Substitutions in a nanobody designed against ribosomal protein uS8

Target, small ribosomal subunit protein uS8 from Candidatus Jorgensenbacteria: MYLNFLTKIKNARAAGRKTLRTGYGRMELAIAEELCQAGFLDKIELKGKPLKKELEIFLKGKRQIRGFKFFSKPSVKNYCGYRKLPSIKSGYGLLILSTSKGIKNGEMAKKEKVGGQLLFGVW

Starting nanobody (VHH): EVQLVESGGGLVQPGGSLRLSCVGSGRTSNILSMGWYRQAPGQEPEFLARIYLVDYTNYADSVKGRFTISRDLAKSTVYLQMDYLKPEDTAVYYCNARTSSGRPTAWGQGTQVTVSS

Co-folded model of the target and the binder:
């Protein structure tokens, strides 16, 4: 589910698009927030009718997206304790994981001493 | 940029309630989500709750059922309703706002909550 969301972002950026409008859930919204805060995306807005809101993603952030690394697939879950969280591109990239406290980036998860299911890295 | 001011802290007896407020000002259109943390002396900050654009919420297990996050978008204000307070809830409570365009998270100055007889 979130993998399709990330694929849409990757493809839209590769196509040179300025925005992407897509359906969303709780997980996608939290992931988009992490990408915006890190500068990979510019901003997000809610658009559309009150009962049919969509997420509008402004793709041109201050940082380019150079690559993704996916850690978990539907058939393979990759769990990690907070002390052993991997770094992405020697600390240059951003690690995203699912924790009992919601979606977290690796730095915040380590600070909050919470591990979880590794989702992806981006750089 | 975004400035945050917390209020509503104070002294309360065990079992009591408090409602914290966090008022945002400045470039509030850049706010992605707002959350509450607390820090007791000598401890690391503890995540409590966060509210997102569509009122999705996340809570730490330690406060589920006792604390409720809410907001008023028109006033750029987030609230934390705290019920059934315990002495271990004593801490400085901070709100933060995660922001767009790679801008740093904004933090308030904090408000002291003391739960004691």
């Amino acid at each position: 589910m979130y993998l399709n969301f990330l694929t849409k972002i990757k493809n839209a950026r590769a196509a040179g698009r300025k925005t992407l409008r897509t359906g969303y859930g709780r997980m996608e919204l939290a992931i988009a927030e992490e990408l915006c805060q890190a500068g990979f995306l510019d901003k997000i807005e809610l658009k559309g009718k009150p009962l049919k809101k969509e997420l509008e993603i402004f793709l041109k952030g201050k940082r380019q997206i150079r690559g993704f690394k996916f850690f978990s697939k539907p058939s393979v879950k990759n769990y990690c304790g907070y002390r052993k969280l991997p770094s992405i591109k020697s600390g240059y990239g951003l690690l995203i994981l699912s924790t009992s406290k919601g979606i977290k980036n690796g730095e915040m998860a380590k600070k909050e001493k919470v591990g979880g299911q590794l989702l992806f890295g981006v750089w | 940029e975004v400035q945050l001011v917390e209020s509503g802290g104070g002294l309360v007896q065990p079992g009591g309630s408090l409602r914290l407020s966090c008022v945002g000002s400045g470039r509030t259109s850049n706010i992605l989500s707002m959350g509450w943390y607390r820090q007791a002396p000598g401890q690391e900050p503890e995540f409590l709750a966060r509210i997102y654009l569509v009122d999705y919420t996340n809570y730490a297990d330690s406060v589920k059922g006792r604390f409720t996050i809410s907001r008023d978008l028109a006033k750029s204000t987030v609230y934390l309703q705290m019920d059934y307070l315990k002495p271990e809830d004593t801490a400085v409570y901070y709100c933060n706002a995660r922001t767009s365009s790679g801008r740093p998270t904004a933090w308030g100055q904090g408000t002291q909550v003391t739960v004691s007889s």

The site centres on a target helix bearing R26, L29, A30, E33, E34, C36 and Q37, and a strand bearing D42, K43, I44 and L46. Numbering is sequential along each chain and follows no antibody scheme. All structures and binding effects come from computation rather than measurement. Substitutions are always in the binder, and each design is built from and compared with the parent, the best sequence so far.

In design 1, S33W/V54I is predicted to be strongly detrimental to binding. Binder S33 hydrogen-bonds to target E33, and binder V54 rests against target Y24 and L46. The variant cannot be placed reliably. An indole may be too bulky beside the helix, although the two substitutions are not separated.

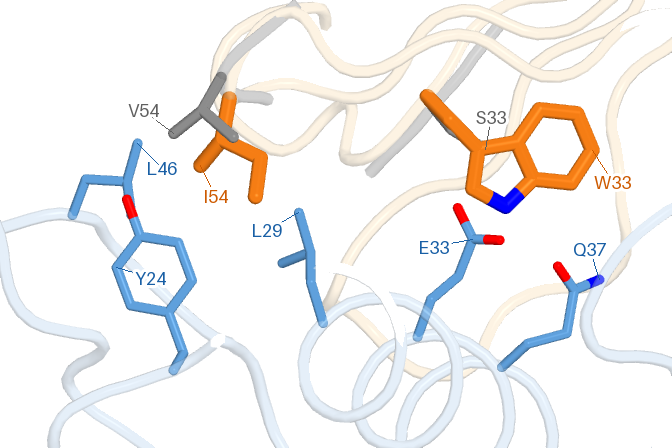
S33W/V54I overlaid on the parent's pose, with old side chains gray, new ones orange and target Y24, E33 and L46 blue. Dashes in these pictures mark polar contacts in a single prediction; the text counts only contacts that most of the models share.

Predicted binding by design 2, S101A/R103P, falls far below the parent's. Binder S101 hydrogen-bonds to target D42 and K62, while binder R103 only grazes target Q37. No dependable pose emerges, possibly because alanine lacks the hydroxyl or proline constrains CDR3.

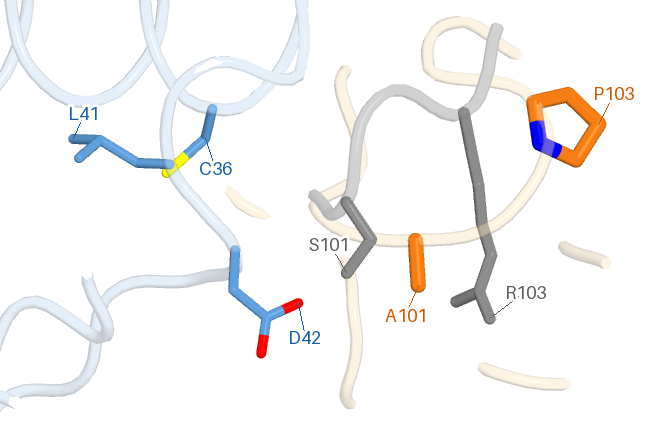
S101A/R103P overlaid on the parent's pose near target C36, L41 and D42.

Following Y52M/T105L in design 3, modelled binding is greatly reduced. These substitutions remove an aromatic ring from target L29, A30 and E33, and a hydrogen-bonding hydroxyl from target Q37. Either loss could matter, and the new contacts are uncertain.

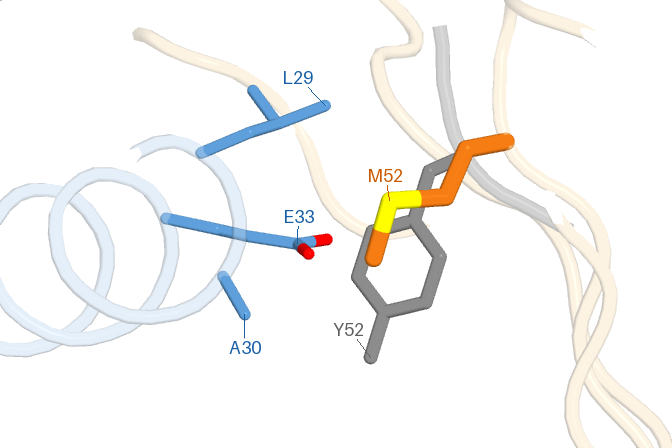
Y52M beside target L29, A30 and E33.

In design 4, R50K/N58Q is predicted to benefit binding. Binder R50 only brushes target E33, whereas the lysine forms a salt bridge with it. Binder position 58 stays peripheral, and binder S33 and Y56 lose some contacts. The new charge pair plausibly outweighs those losses, though it is not tested alone. This design becomes the parent.

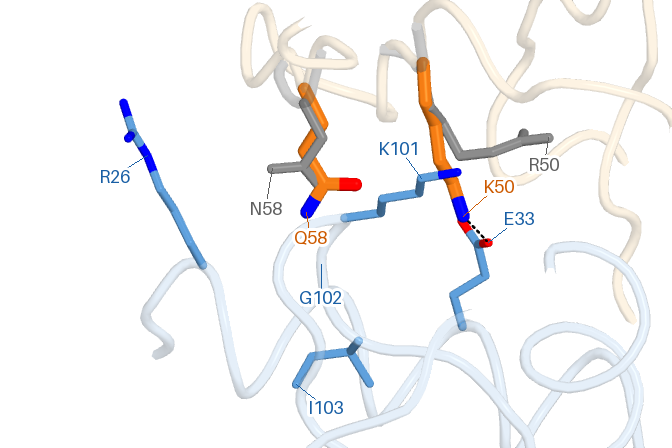
R50K/N58Q with target R26, E33, K101, G102 and I103.

Computed binding by design 5, S100L/S101G, trails the parent's by a wide margin. The two serines normally meet target D42, K43 and K62. The variant has no reliable pose, perhaps because leucine crowds the strand or glycine loosens the loop.

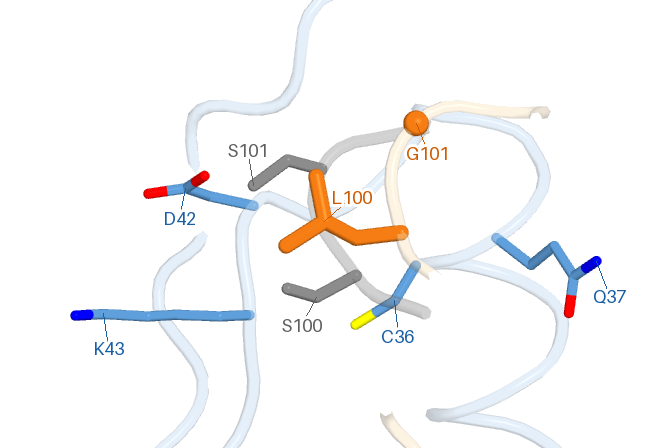
S100L/S101G near target C36, Q37, D42 and K43.

With S33T/Y52F/S100A/T105A in design 6, expected binding drops sharply. In the parent, binder S33 and T105 hydrogen-bond to target E33 and Q37, and binder Y52 and S100 lie against the helix and strand. With several hydroxyls removed and the pose unresolved, no single cause can be assigned.

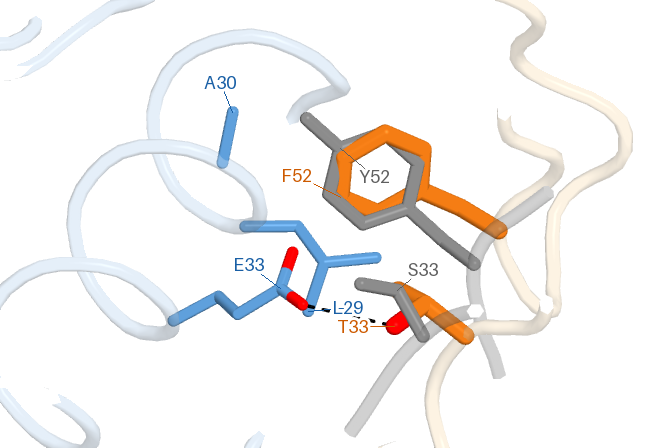
S33T/Y52F beside target L29, A30 and E33.

In design 7, L32P/S33R is computed to be highly unfavorable for binding. Binder L32 nestles against target E33, C36 and I44, and binder S33 hydrogen-bonds to that glutamate. No credible complex results. Arginine complements the target's charge but may not fit, and proline may distort CDR1.

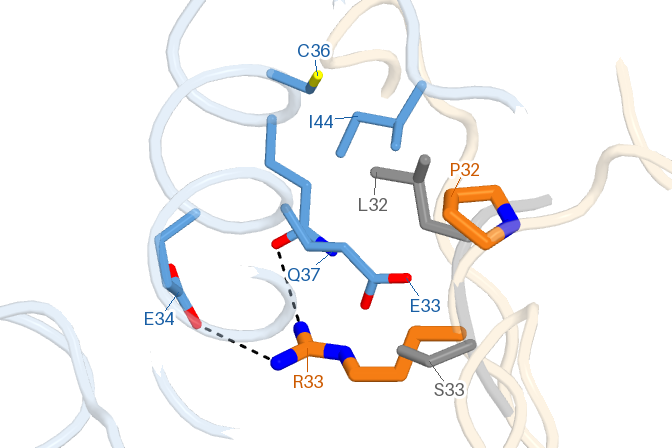
L32P/S33R with target E33, E34, C36 and I44.

Design 8, R103Q/T105Q, is predicted to bind less well than the parent. Binder position 103 sheds a positive charge near target K62 and keeps its backbone hydrogen bond to target Q37. Binder Q105, however, only skims target Q37 and M108. Losing the threonine's hydrogen bond may outweigh any relief of repulsion in this parent.

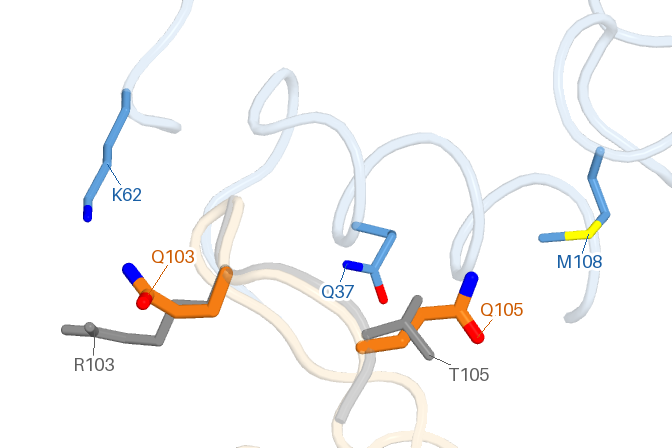
R103Q/T105Q near target Q37, K62 and M108.

Following Y56F/S100A/S101T/T105I in design 9, modelled binding is much weaker. The original residues meet target R26, K43, D42 and Q37, respectively, and their replacements cannot be located with confidence. Altering several small polar residues together may disrupt the hydrogen bonding of CDR3.

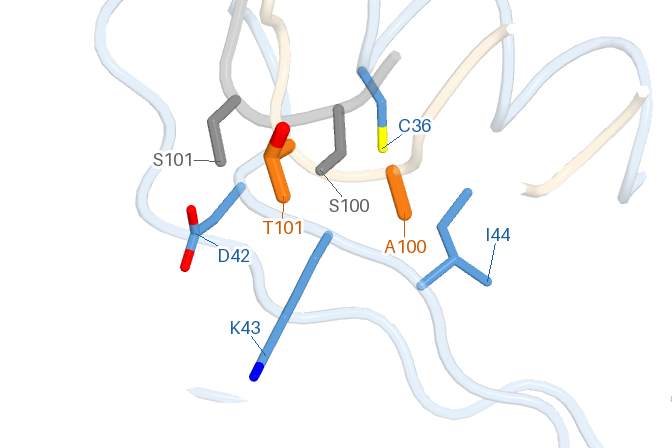
S100A/S101T beside target C36, D42, K43 and I44.

In design 10, L53Q/Q58N has a favorable predicted effect on binding. Binder Q53 keeps the leucine's contact with target L46 but loses target I44. The restored binder N58 settles against target K101, and binder F47 gains contact with target E112, which may compensate. The parent now carries R50K/L53Q.

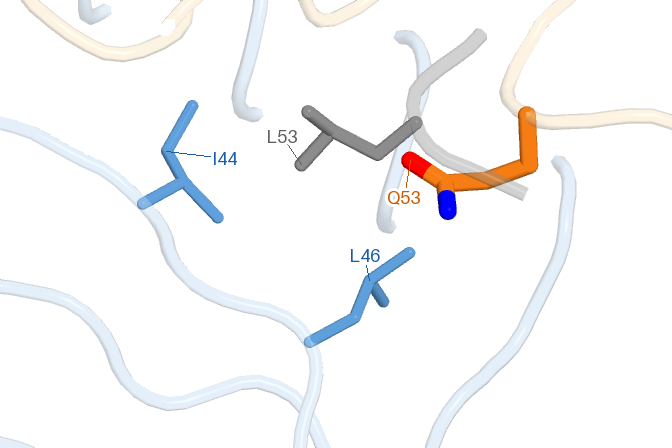
L53Q beside target I44 and L46.

Modelled binding by design 11, Y52F/R103T, lags far behind the parent's. Binder F52 still covers target L29, A30 and E33, and binder T103 retains the backbone hydrogen bond to target Q37. Binder N58 loses its packing against target K101, but the contacts do not explain so large a decline.

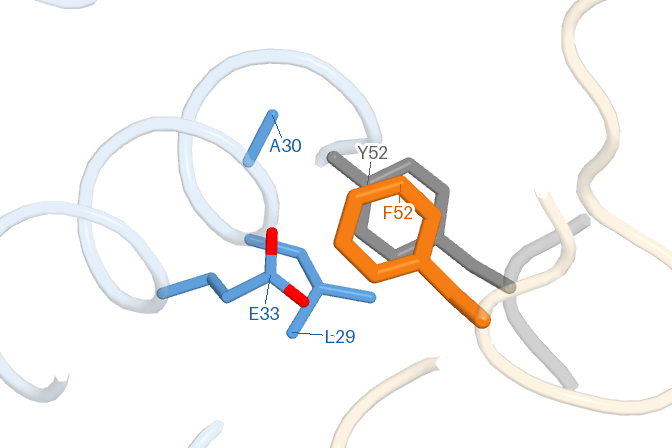
Y52F against target L29, A30 and E33.

After S29F/N30D/K50R/S100A in design 12, predicted binding falls steeply. Binder S29 and N30 have no consistent partners, but binder K50 pairs with target E33, and binder S100 hydrogen-bonds to the backbone of target I44 in this parent. Disturbing either interaction could explain the lack of a settled pose.

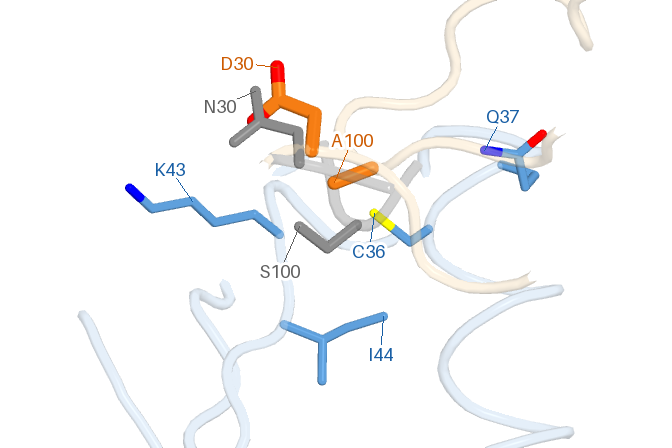
N30D/S100A overlaid on the parent's pose near target C36, Q37, K43 and I44.

In design 13, D55S/N58R/S100D/G102L is expected to harm binding severely. The replaced residues contact target R26, K101, I44 and, lightly, the region around C36. The new arrangement is uncertain, but aspartate may be repelled by target D42, and leucine may not fit where glycine does.

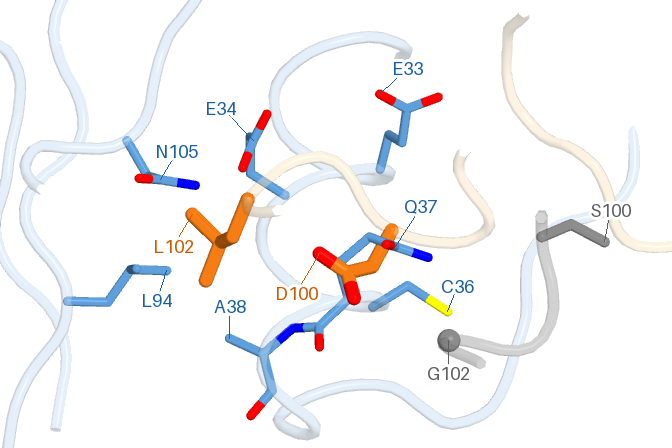
S100D/G102L overlaid on the parent's pose near target E33, E34, C36 and Q37.

Design 14, S33W/N58R, is computed to bind far more weakly than the parent. It replaces the serine bonded to target E33 and the asparagine lying against target K101, and yields no trustworthy pose. Crowding by tryptophan and repulsion between arginine and the target lysine are both plausible.

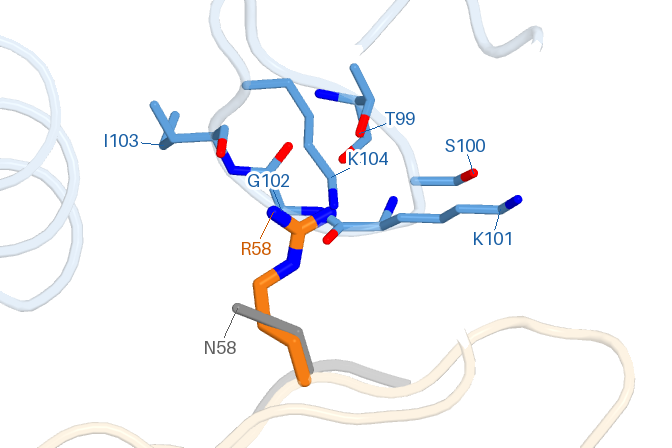
N58R overlaid on the parent's pose beside target residues T99 to K104.

Following Y56S/R98S in design 15, expected binding is greatly diminished. Binder Y56 leans on target R26, while binder R98 forms salt bridges with target E33 and E34 and a hydrogen bond with target Q37. The variant's placement is unresolved, and short, neutral serines probably cannot fill either role.

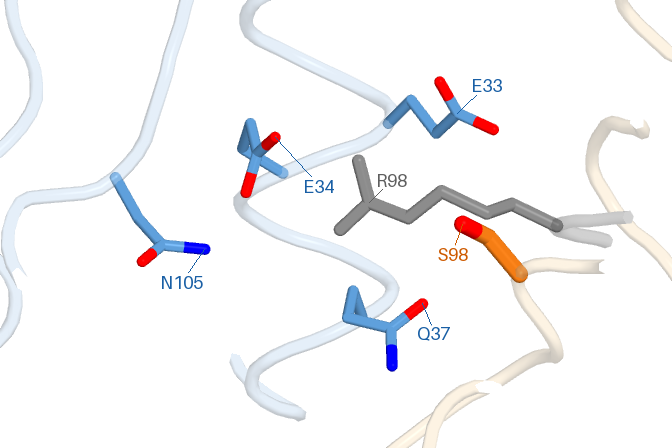
R98S with target E33, E34, Q37 and N105.

In design 16, L32I/D55S is predicted to be very damaging to binding. Binder L32 touches target L29 and E33, and the backbone of binder D55 hydrogen-bonds to target R26. These modest changes leave no convincing pose, for reasons the contacts do not reveal.

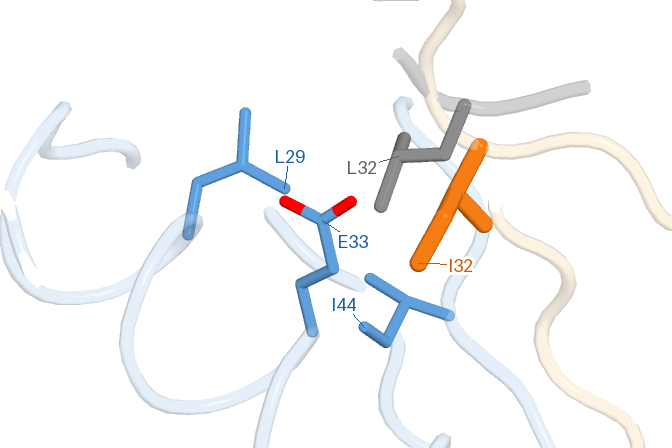
L32I near target L29, E33 and I44.

Predicted binding by design 17, Q53L/V54G/N58Q/T105S, surpasses the parent's. Binder L53 trades the glutamine's contact with target L46 for target L29 and I44, and its backbone hydrogen-bonds to target Y24. Binder G54 adds a backbone hydrogen bond to target K53, where valine had no steady partner. Glycine may let CDR2 sit closer, though its effect is not isolated. Binder Q58 and S105 make only glancing contacts, and binder F47 no longer rests on target E112. All four substitutions are carried forward.

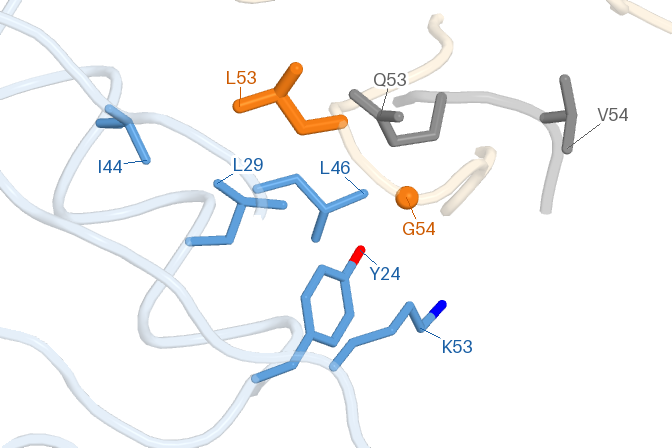
Q53L/V54G with target Y24, L29, I44, L46 and K53.

With L32R/S33V/Y56N/P104L in design 18, computed binding declines sharply. Binder L32 and S33 normally engage target E33, binder Y56 meets target R26, and binder P104 grazes target Q37. The variant has no well-defined pose, and loss of the serine hydroxyl or the aromatic ring may contribute.

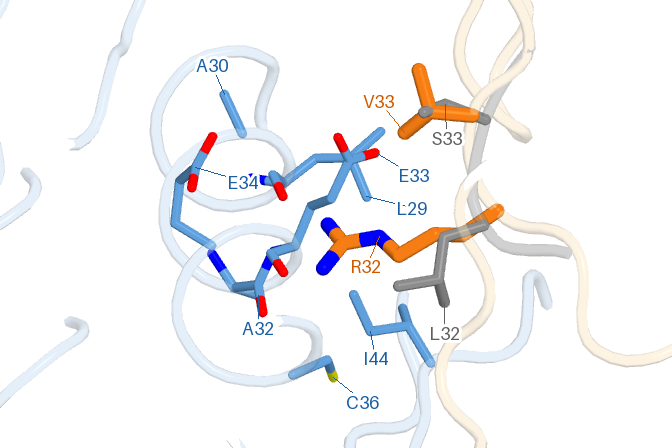
L32R/S33V overlaid on the parent's pose near target L29, E33, C36 and I44.

In design 19, L32N/P104G is modelled as strongly detrimental to binding. Binder N32 still lies against target E33 and binder G104 still brushes target Q37, but the salt bridge from binder E44 to target K113 disappears. Added polarity or a looser CDR3 might be responsible, although the local contacts do not show how.

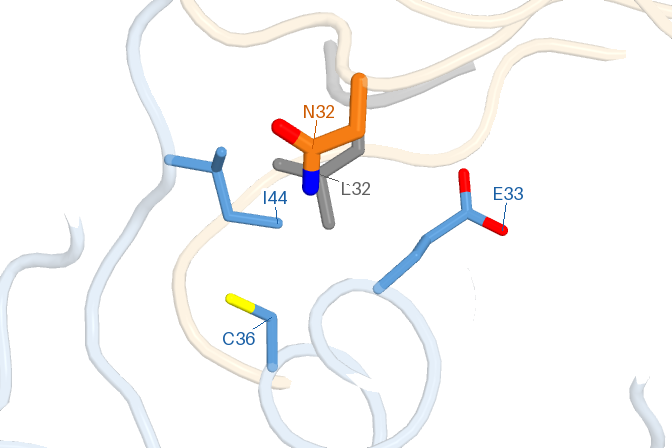
L32N beside target E33, C36 and I44.

The best overall is design 17, which differs from the start by R50K/V54G/N58Q/T105S and is predicted to bind far better than it: EVQLVESGGGLVQPGGSLRLSCVGSGRTSNILSMGWYRQAPGQEPEFLAKIYLGDYTQYADSVKGRFTISRDLAKSTVYLQMDYLKPEDTAVYYCNARTSSGRPSAWGQGTQVTVSS

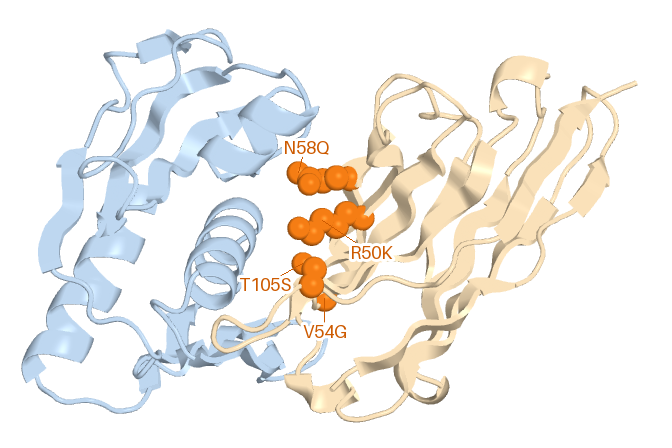
The final complex, with the target pale blue, the binder pale orange and side chains that differ from the start as orange spheres.

The predictions favor a binder that meets the target's acidic helix with positive charge and close packing. Binder K50 and R98 supply salt bridges, and target E33 is further surrounded by the binder's aliphatic L32, small polar S33 and aromatic Y52. In CDR2, the favored combination places leucine at 53 against target L29 and I44, glycine at 54, and tyrosine at 56 against target R26. In CDR3, small S100, S101 and G102 accompany close contacts with target K43, D42 and C36. Some latitude exists at binder positions 53 (leucine or glutamine), 58 (asparagine or glutamine) and 105 (threonine or serine). Because substitutions always come in groups, each preference is an inference. With that caveat, the predictions disfavor enlarging binder S33, replacing its L32, Y52, Y56 or R98, removing the CDR3 serine hydroxyls at 100 and 101, and placing arginine beside target K101.